# Reading an antibody interface on a PaaI family thioesterase

The target is a PaaI family thioesterase from Acetobacteraceae. Its site is mostly a face of β-strands, bordered by loops, and the binder is an antibody Fv.

Target sequence: MDELRGFASHLSALLGFQMLEWREGLARILCEIRPHHLNRAEIIHGGVLMALLDEAGAAAGVYAPEHEKRRHSVTVSLNCQFTGRAQSGRVIATGGVISHGRTLYFSRSEVRDEAGNLLAFGASTHRWRRGDQRAAG

Starting antibody: VH: EVHLVESGGALVKPGGSLKLSCAASGFNLRSYSTSWVRQTPDKRLEWVATIFKNPSITYYPDSVKGQFTISRDNAKNTLYLQMSSLKSEDTAMYYCSINKGSPLYYWGQGTSVTVSS VL: DVLMTQTPLSLPVSLGDQASISCKSSQSVTFFEEFTFLEWYLQKPGQSPKLLVYKTSKLFSGVPDRFSGSGSGTDFTLKISRVEAEDLGTYYCFQTFVLLPAFGGGTKLEIK

Folding the sequences together gives this model.
Amino acid sequence: MDELRGFASHLSALLGFQMLEWREGLARILCEIRPHHLNRAEIIHGGVLMALLDEAGAAAGVYAPEHEKRRHSVTVSLNCQFTGRAQSGRVIATGGVISHGRTLYFSRSEVRDEAGNLLAFGASTHRWRRGDQRAAG
Amino acid sequence: EVHLVESGGALVKPGGSLKLSCAASGFNLRSYSTSWVRQTPDKRLEWVATIFKNPSITYYPDSVKGQFTISRDNAKNTLYLQMSSLKSEDTAMYYCSINKGSPLYYWGQGTSVTVSS
Amino acid sequence: DVLMTQTPLSLPVSLGDQASISCKSSQSVTFFEEFTFLEWYLQKPGQSPKLLVYKTSKLFSGVPDRFSGSGSGTDFTLKISRVEAEDLGTYYCFQTFVLLPAFGGGTKLEIK
């Protein structure tokens, strides 16, 4: 449902990511852990955590109100650290814009389980597509 | 204007079941996340369920998981809380509330549930 | 789960006093200090709870500016600069950063 706001991508749909909260500068994304999210040790795959960090960080900078045109960006860089494990239940990625220029924005992001235990965190740089840039800062 | 009216509260014996309703007017429930919050006799507030705009996304605290089920009927603009295996600690005033993201912006007047032998 | 501890449990005041209510969480409920997920609700006698403050410090519509919220991380405060009769009741803090949200135990603001 929230994918109608320019959030959904083929990858996010495949992985079952759901937007919990999306507003200017902030995105919160839910993922319910399924077997296809797990690595060979039966814990959430590091690649899934990276996809969550990327999606939350990117979405935070491209929010548009329902009546405005969708904004788009591409990820320029993403770094992350893995700090915890999860095997089941739900995880939440939170991404927030910490700084931006005219064409780039910089986000911090985290993934936590339902109890608030940190599973991963990172920072990312994104570039707005031409025509989607912030007009004033 | 936004109105939320809870109903269905009753006196129930332990082990019984009850279904609460929250009728909404002035807005469409499908556009918001909605929650049930209860207030126990000692005046503590406890969140007990949330249903998202996507109604397949629901969540509960461990204290009521498997016991309570939140649901929504968009055509009737009504939120429900199905409660089963009721215990004395479930005695409370039950409120429904709407939220967009995090804050509980509007609350109903509550409906009283008493679980007693 | 996140434990929210409010102090004091009861706060007797005279009208016109300043009042200060503390809320402490067992883990951080702030994302990068700029994004906070701490709210305050007031329940007046005989009424349902009502939102006063969200995002730690933002006053909800119609809330007078004698109310102010502050804090970050695990430590949050609600202040009333000059208590009026309409401010009496029970105040609850509430966090929504951790997915399983939680209320504090309440602080009853009452006349001495």
């Amino acid at each position: 449902m929230d994918e109608l706001r320019g959030f959904a991508s083929h990858l996010s749909a495949l992985l079952g990511f759901q937007m919990l909260e999306w507003r200017e500068g902030l995105a919160r994304i839910l993922c319910e852990i399924r077997p296809h999210h797990l690595n060979r040790a039966e814990i959430i795959h590091g690649g899934v955590l990276m996809a969550l960090l990327d999606e939350a960080g990117a979405a935070a900078g491209v929010y548009a109100p329902e009546h405005e045109k969708r904004r788009h960006s591409v990820t320029v860089s993403l770094n992350c650290q893995f700090t915890g494990r999860a095997q089941s239940g739900r995880v939440i990625a939170t991404g927030g814009v910490i700084s931006h220029g005219r064409t780039l924005y910089f986000s911090r992001s985290e993934v936590r389980d339902e109890a608030g235990n940190l599973l991963a965190f990172g920072a990312s740089t994104h570039r707005w597509r031409r025509g989607d840039q912030r007009a004033a800062g | 204007e936004v109105h939320l009216v809870e109903s269905g509260g009753a006196l129930v014996k332990p082990g019984g079941s009850l279904k609460l309703s929250c009728a909404a007017s002035g807005f469409n429930l499908r556009s918001y996340s909605t929650s049930w919050v209860r207030q126990t006799p000692d005046k503590r507030l406890e969140w007990v369920a949330t249903i998202f705009k996507n109604p397949s996304i629901t969540y509960y605290p461990d204290s009521v998981k498997g016991q309570f089920t939140i649901s929504r009927d968009n055509a009737k603009n009504t939120l429900y809380l199905q409660m089963s295996s009721l215990k004395s600690e479930d005695t409370a005033m039950y409120y429904c509330s709407i939220n967009k993201g995090s804050p509980l912006y509007y609350w109903g007047q509550g409906t009283s549930v008493t679980v007693s032998s | 789960d996140v434990l929210m501890t409010q102090t004091p449990l009861s706060l007797p005041v005279s009208l016109g006093d300043q009042a200060s209510i503390s809320c402490k969480s067992s883990q951080s409920v702030t994302f990068f200090e700029e994004f906070t997920f701490l709210e305050w609700y007031l329940q007046k006698p005989g009424q349902s709870p009502k939102l006063l403050v969200y995002k730690t410090s933002k006053l909800f519509s119609g809330v007078p500016d004698r109310f102010s919220g502050s804090g970050s991380g695990t430590d949050f405060t609600l202040k009333i600069s000059r208590v009026e009769a309409e401010d009496l009741g029970t105040y609850y803090c509430f966090q929504t950063f951790v997915l399983l949200p939680a209320f504090g135990g309440g602080t009853k603001l009452e006349i001495k």

Numbering runs sequentially along each chain. Antibody residues are marked heavy or light, and unmarked residues belong to the target. All structures and changes in binding here are computed, not measured.

The site mixes hydrophobic L20, L26, L30 and I92, small T94, G95 and G96, and charged R28, R108, E110 and R112. Light CDR-L1 lies across the strands, CDR-L3 reaches from R28 to the E114–G116 loop, and heavy CDR-H2 meets Q18, L20 and R90. Each mutant is compared with the parent, the best design so far.

## Mutant 1

Consider heavy G101Y with light F31I/F97H. Does it raise, lower or preserve predicted binding? It lowers it.

Light F31 spreads over L26, T94, G95, S109 and E110, whereas isoleucine reaches only T94. Histidine at light 97 loses the backbone hydrogen bond to R28 and the contact with R112, and the antibody shifts. These losses probably outweigh the closer fit of heavy Y101 against E21.

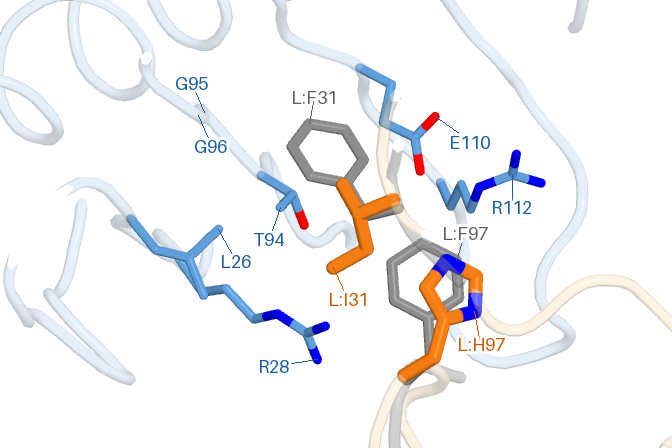
Light F31I/F97H near T94, R28 and R112, with old side chains gray, new ones orange and target residues blue. The close-ups each come from a single predicted structure, whose polar contacts are dashed; a bond that most other predictions lack is treated as absent in the text.

## Mutant 2

Is light Q27M/F31Q/V98S a favourable change? No, it is predicted to be unfavourable.

Methionine cannot keep light Q27's hydrogen bond to the A115 backbone, and serine gives up light V98's hold on A115 and G116. Light Q31 touches T94 and hydrogen-bonds to E110, but covers less of the strands than the ring does.

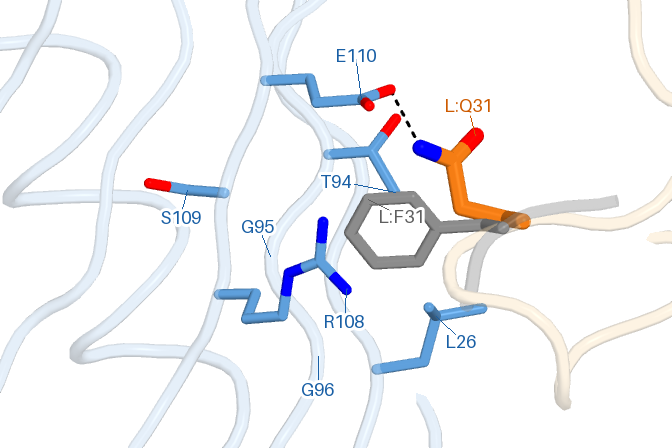
Light F31Q near L26, T94 and E110.

## Mutant 3

Does binding survive heavy G101D with light T96S? Yes, it is predicted to stay about intact.

Light 96 bonds to R28 through the backbone, which serine does equally well. Heavy D101 only grazes R23, so its charge apparently adds little. The parent stays.

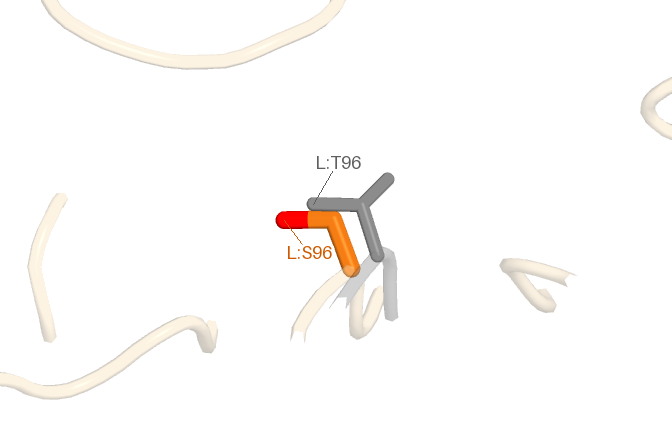
Light T96S, with no target residue close enough to draw.

## Mutant 4

True or false: light F35M/F97W/L99K would cost binding. True, and the predicted loss is large.

In the parent, light F35 covers G25, L26 and G96, light F97 engages R28 and R112, and light L99 meets I92 and E114. The mutant cannot be placed reliably, so its contacts are unknown. Removing a ring from one hydrophobic contact and adding charge at another are plausible causes.

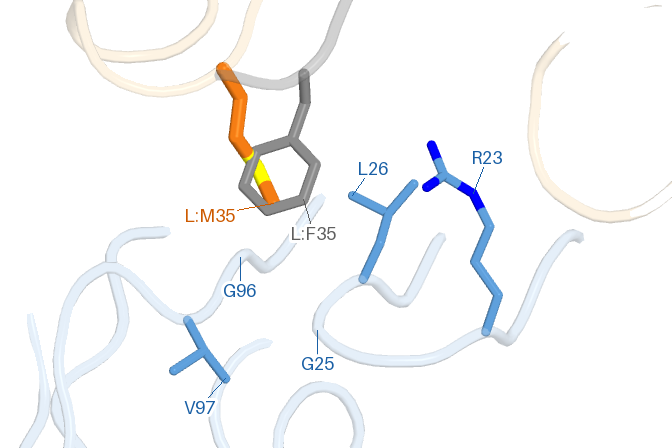
Light F35M near G25, L26 and G96.

## Mutant 5

Is light F32Y/F97M a poorer binder than the parent? Yes, it is predicted to be poorer.

Tyrosine at light 32 rests against R108 just as phenylalanine does. Light M97 keeps the backbone bond to R28 but loses R112. A flat ring suits arginine's flat guanidinium group, which makes light F97M the likelier cause.

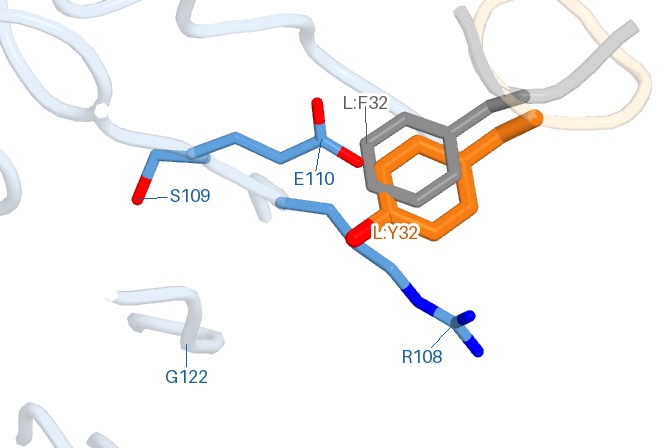
Light F32Y near R108 and E110.

## Mutant 6

Is heavy Y59T with light L100Y harmful or helpful? Neither, as modelled binding is roughly unchanged.

Heavy 59 only brushes R90 in either form. Light Y100 turns a marginal contact with E114 into packing and a hydrogen bond, but light V98 leaves A115 and G116. Gains and losses may cancel, and the parent stays.

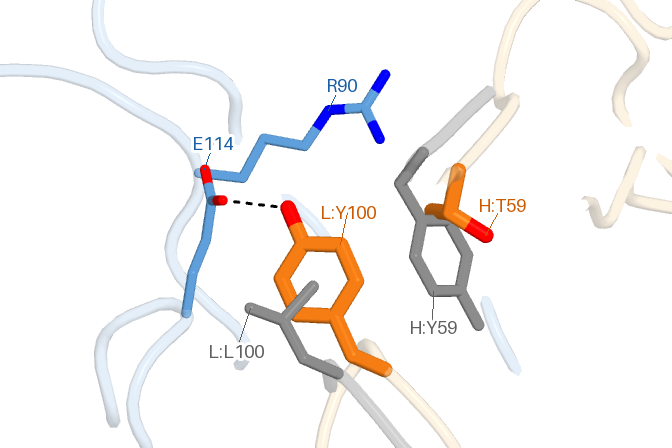
Light L100Y and heavy Y59T near E114 and R90.

## Mutant 7

Consider light F32Y/T96N/V98I. Which way does predicted binding move? It holds about level.

Light Y32 again keeps R108, and light I98 keeps G116 but not A115. Light N96 loses the backbone bond to R28, so that bond appears dispensable here, perhaps offset by heavy Y59 settling against E114. None of these mutations is kept.

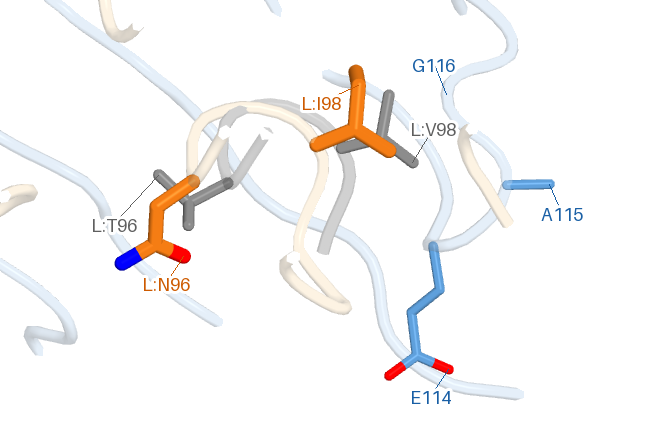
Light V98I/T96N near E114, A115 and G116.

## Mutant 8

Would heavy I57L with light F31N/F32Q favour binding? No, the prediction is strongly unfavourable.

No dependable bound arrangement emerges. In the parent, heavy I57 lies against Q18 and L30, while the two light-chain rings cover the strands from T94 to R108. Trading both rings for polar amides probably sacrifices much buried surface, though the heavy mutation may contribute.

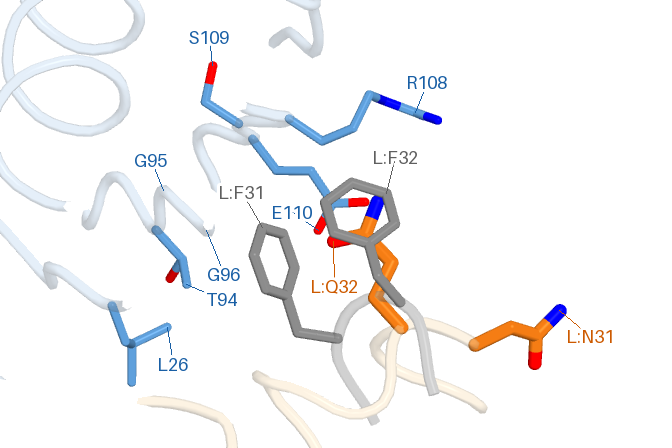
Light F31N/F32Q laid onto the parent's pose, near T94, R108 and E110.

## Mutant 9

Does binding come through heavy G101L with light F31Y intact? No, it is predicted to weaken.

Heavy L101 merely skims E21, W22 and R23. Light Y31 hydrogen-bonds to T94 and still meets E110, but loses L26, G95 and S109. Light Q27 and V98 also let go of A115. The added hydroxyl may keep the ring from lying as closely.

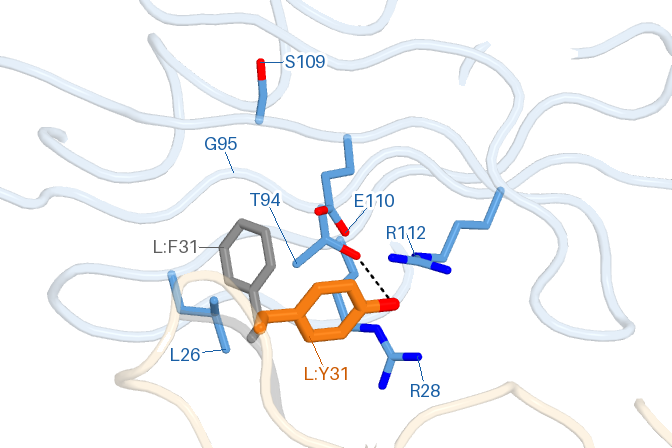
Light F31Y near T94, G95 and E110.

## Mutant 10

True or false: light F31W/F32Y/K55F gives up some binding. True, with a large predicted loss.

Light W31 extends to G96 and R108, both it and light Y32 hydrogen-bond to E110, and light F55 replaces a like-charge approach to R23 with packing. These contacts do not explain the loss. One clue is that light F35 leaves G25 and G96, perhaps crowded out by tryptophan. Light Q27 also loses its bond to A115.

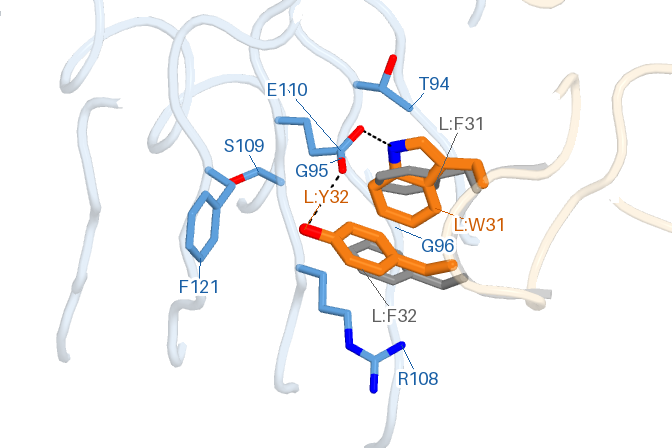
Light F31W/F32Y near G96, R108 and E110.

## Mutant 11

Is heavy F52Y/G101Y with light E34K a poorer binder than the parent? No, it is predicted to be a better one.

Light E34 scarcely reaches V97, but lysine hydrogen-bonds to the backbone of V97 and I98 and lies along I98. Backbone carbonyls accept hydrogen bonds, which lysine can donate and glutamate cannot. Heavy Y101 adds a ring against W22, and heavy Y52 keeps L20. The credit cannot be divided, and all three mutations enter the new parent.

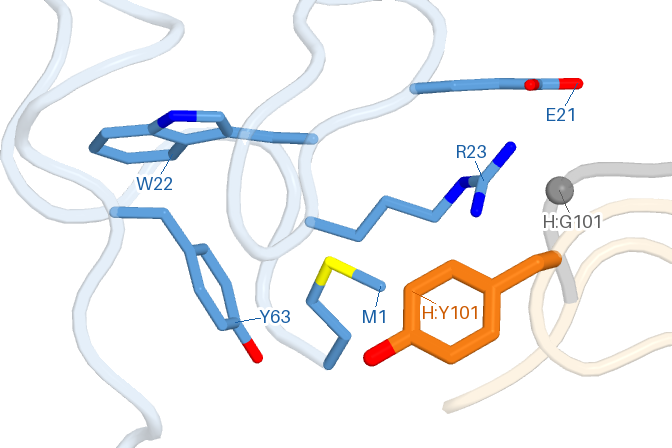
Heavy G101Y near E21, W22 and R23.

## Mutant 12

Does heavy K53R/T58S with light F97W help or harm the complex? It is predicted to harm it.

Heavy 53 trades contact with M1 for a salt bridge to E3, and heavy S58 keeps the backbone bond to R90. Light W97 retains its contacts and adds packing against R28 and T94. Light F32 moves from E110 toward I98, but the contacts offer no clear explanation.

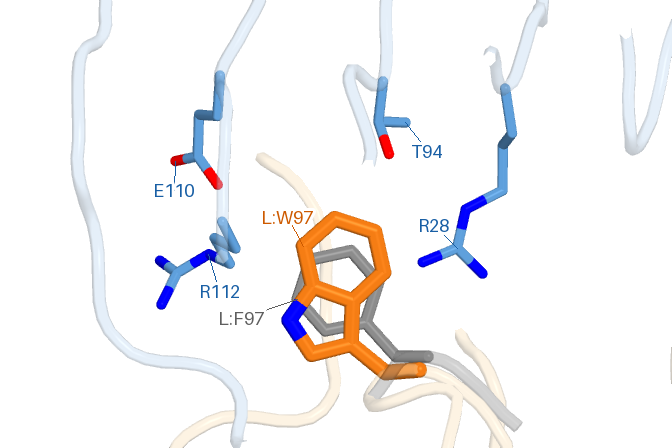
Light F97W near R28, T94 and R112.

## Mutant 13

Consider light F32R/F97Y. Does predicted binding rise, fall or hold? It falls.

Light R32 gains I98, loses E110 and brings a positive charge close to R108. Light Y97 keeps R28 and R112, adds T94 and hydrogen-bonds to E110. Repulsion between the arginines is the likelier problem.

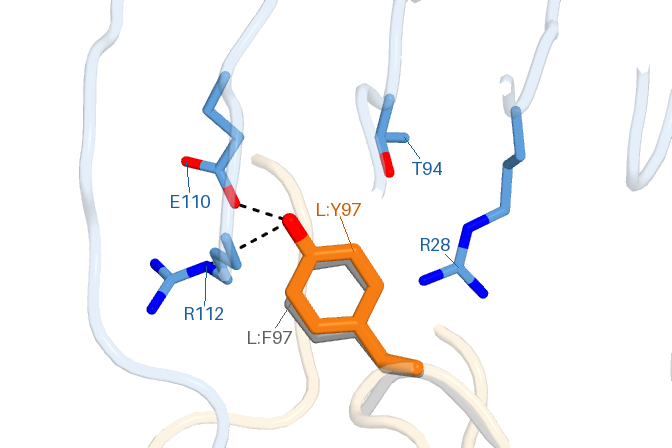
Light F97Y near R28, E110 and R112.

## Mutant 14

Is heavy Y59S with light F31D favourable? No, it is modelled as unfavourable.

Heavy S59 hydrogen-bonds to R90 in place of the ring's packing against R90 and E114. Light D31 forms a salt bridge with R112, but abandons the ring's footprint and sits near the likewise negative E110. Light T96 loses its R28 bond too. The salt bridge seems insufficient compensation.

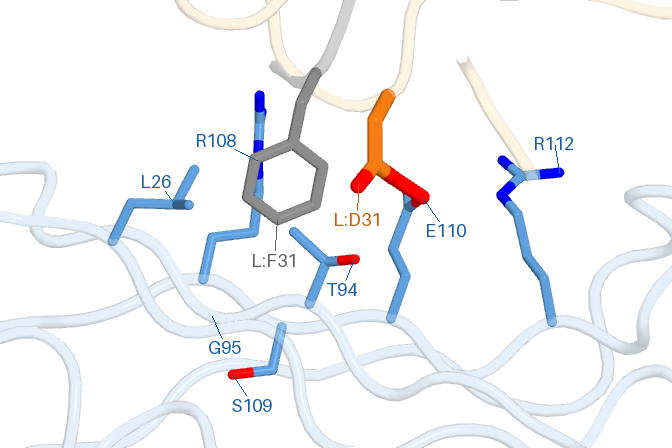
Light F31D near T94, E110 and R112.

## Mutant 15

Does binding withstand light F35H/F97L? No, it is predicted to weaken greatly.

Light H35 keeps G25 and L26 but leaves G96. It hydrogen-bonds to the backbone of G25 and V97, while light K34 loses its own V97 bond, suggesting competition. Light L97 keeps the R28 backbone bond but loses R112. Both mutants that alter light F35 and F97 together fare very poorly, so the two effects remain entangled.

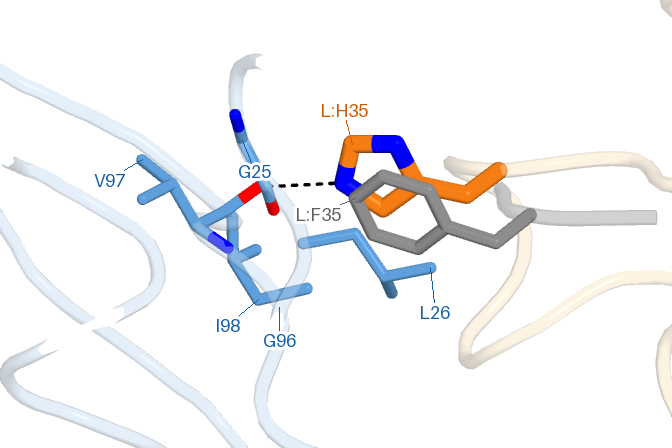
Light F35H near G25, L26 and V97.

## Mutant 16

True or false: light T56G/V98Y would cost binding. False, it is predicted to gain.

Light 56 has no stable target contact before or after. Light Y98 rests on G116, whose lack of a side chain may welcome a ring, and light L99 regains E114. Yet light 98 and Q27 lose A115, and light F97 trades R112 for packing against R28, so the contacts do not fully explain the gain. Both mutations pass into the new parent.

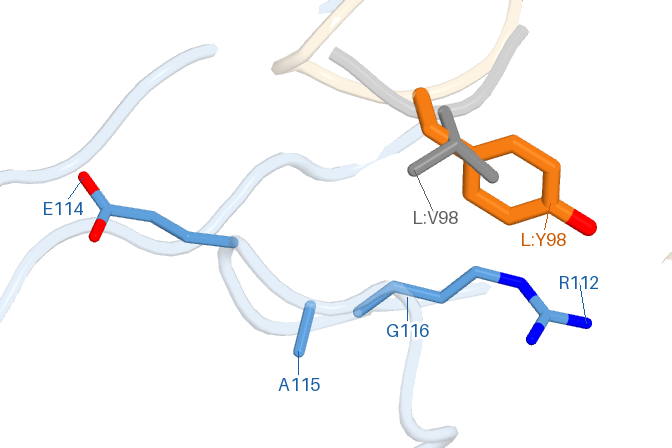
Light V98Y near A115 and G116.

## Mutant 17

Is light F31L/F97Y a poorer binder than the parent? No, it is predicted to be about equivalent.

Light L31 keeps T94 and E110 but loses G95 and S109. Light Y97 keeps R28, adds T94 and R112, and hydrogen-bonds to E110. Its wider reach may compensate for the smaller neighbour. The parent stays.

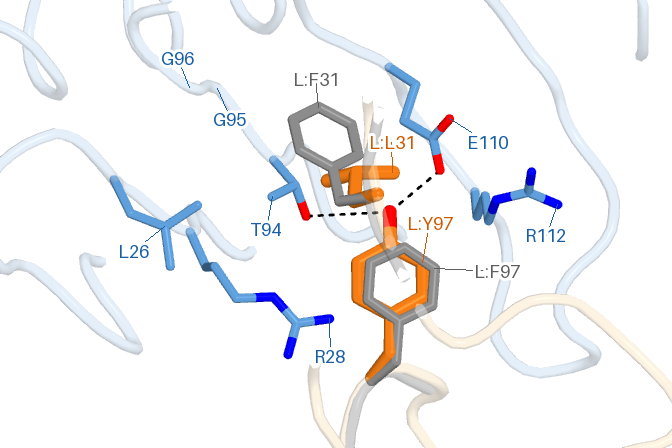
Light F31L/F97Y near T94, E110 and R112.

## What the predictions favor

The best design is mutant 16, carrying heavy F52Y/G101Y and light E34K/T56G/V98Y. It is confidently placed and predicted to bind better than the start.

Final antibody: VH: EVHLVESGGALVKPGGSLKLSCAASGFNLRSYSTSWVRQTPDKRLEWVATIYKNPSITYYPDSVKGQFTISRDNAKNTLYLQMSSLKSEDTAMYYCSINKYSPLYYWGQGTSVTVSS VL: DVLMTQTPLSLPVSLGDQASISCKSSQSVTFFEKFTFLEWYLQKPGQSPKLLVYKGSKLFSGVPDRFSGSGSGTDFTLKISRVEAEDLGTYYCFQTFYLLPAFGGGTKLEIK

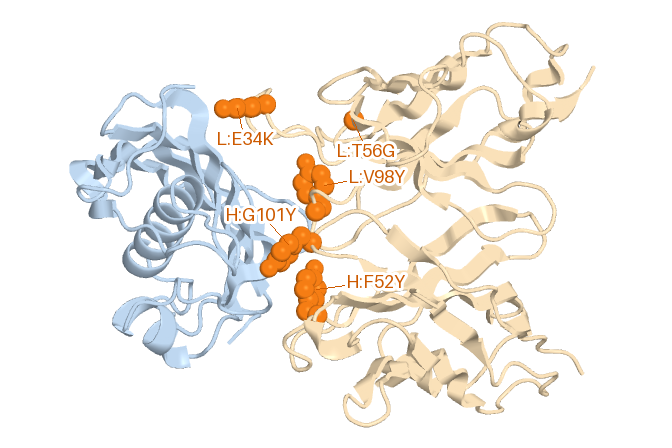
The final complex, with the target pale blue, the antibody pale orange and side chains that differ from the start as orange spheres.

Every mutant combines mutations, so preferences at single positions are inferences. The predictions favor a core of light-chain phenylalanines: F31 over T94, G95 and E110, F35 over G25, L26 and G96, F32 against R108, and F97 against R28. Tyrosine can be tolerated at light 32, as can leucine at light 31 paired with tyrosine at light 97.

Around that core, they favor a hydrogen-bond donor at light 34 for the V97 backbone, tyrosine at light 98 over G116, and tyrosine at heavy 101 beside L20 and E21. Light F37 and L99 and heavy Y52 and I57 supply hydrophobic contact with L26, I92, L20 and L30, while heavy N54 and T58 bond to Q18 and R90.

They disfavor polar or charged side chains at light 31, positive charge facing R108, tryptophan at light 31 or 97, and replacing light F35 and F97 together. On this target, an added hydrogen bond or salt bridge seldom appears to repay the loss of a well-seated ring.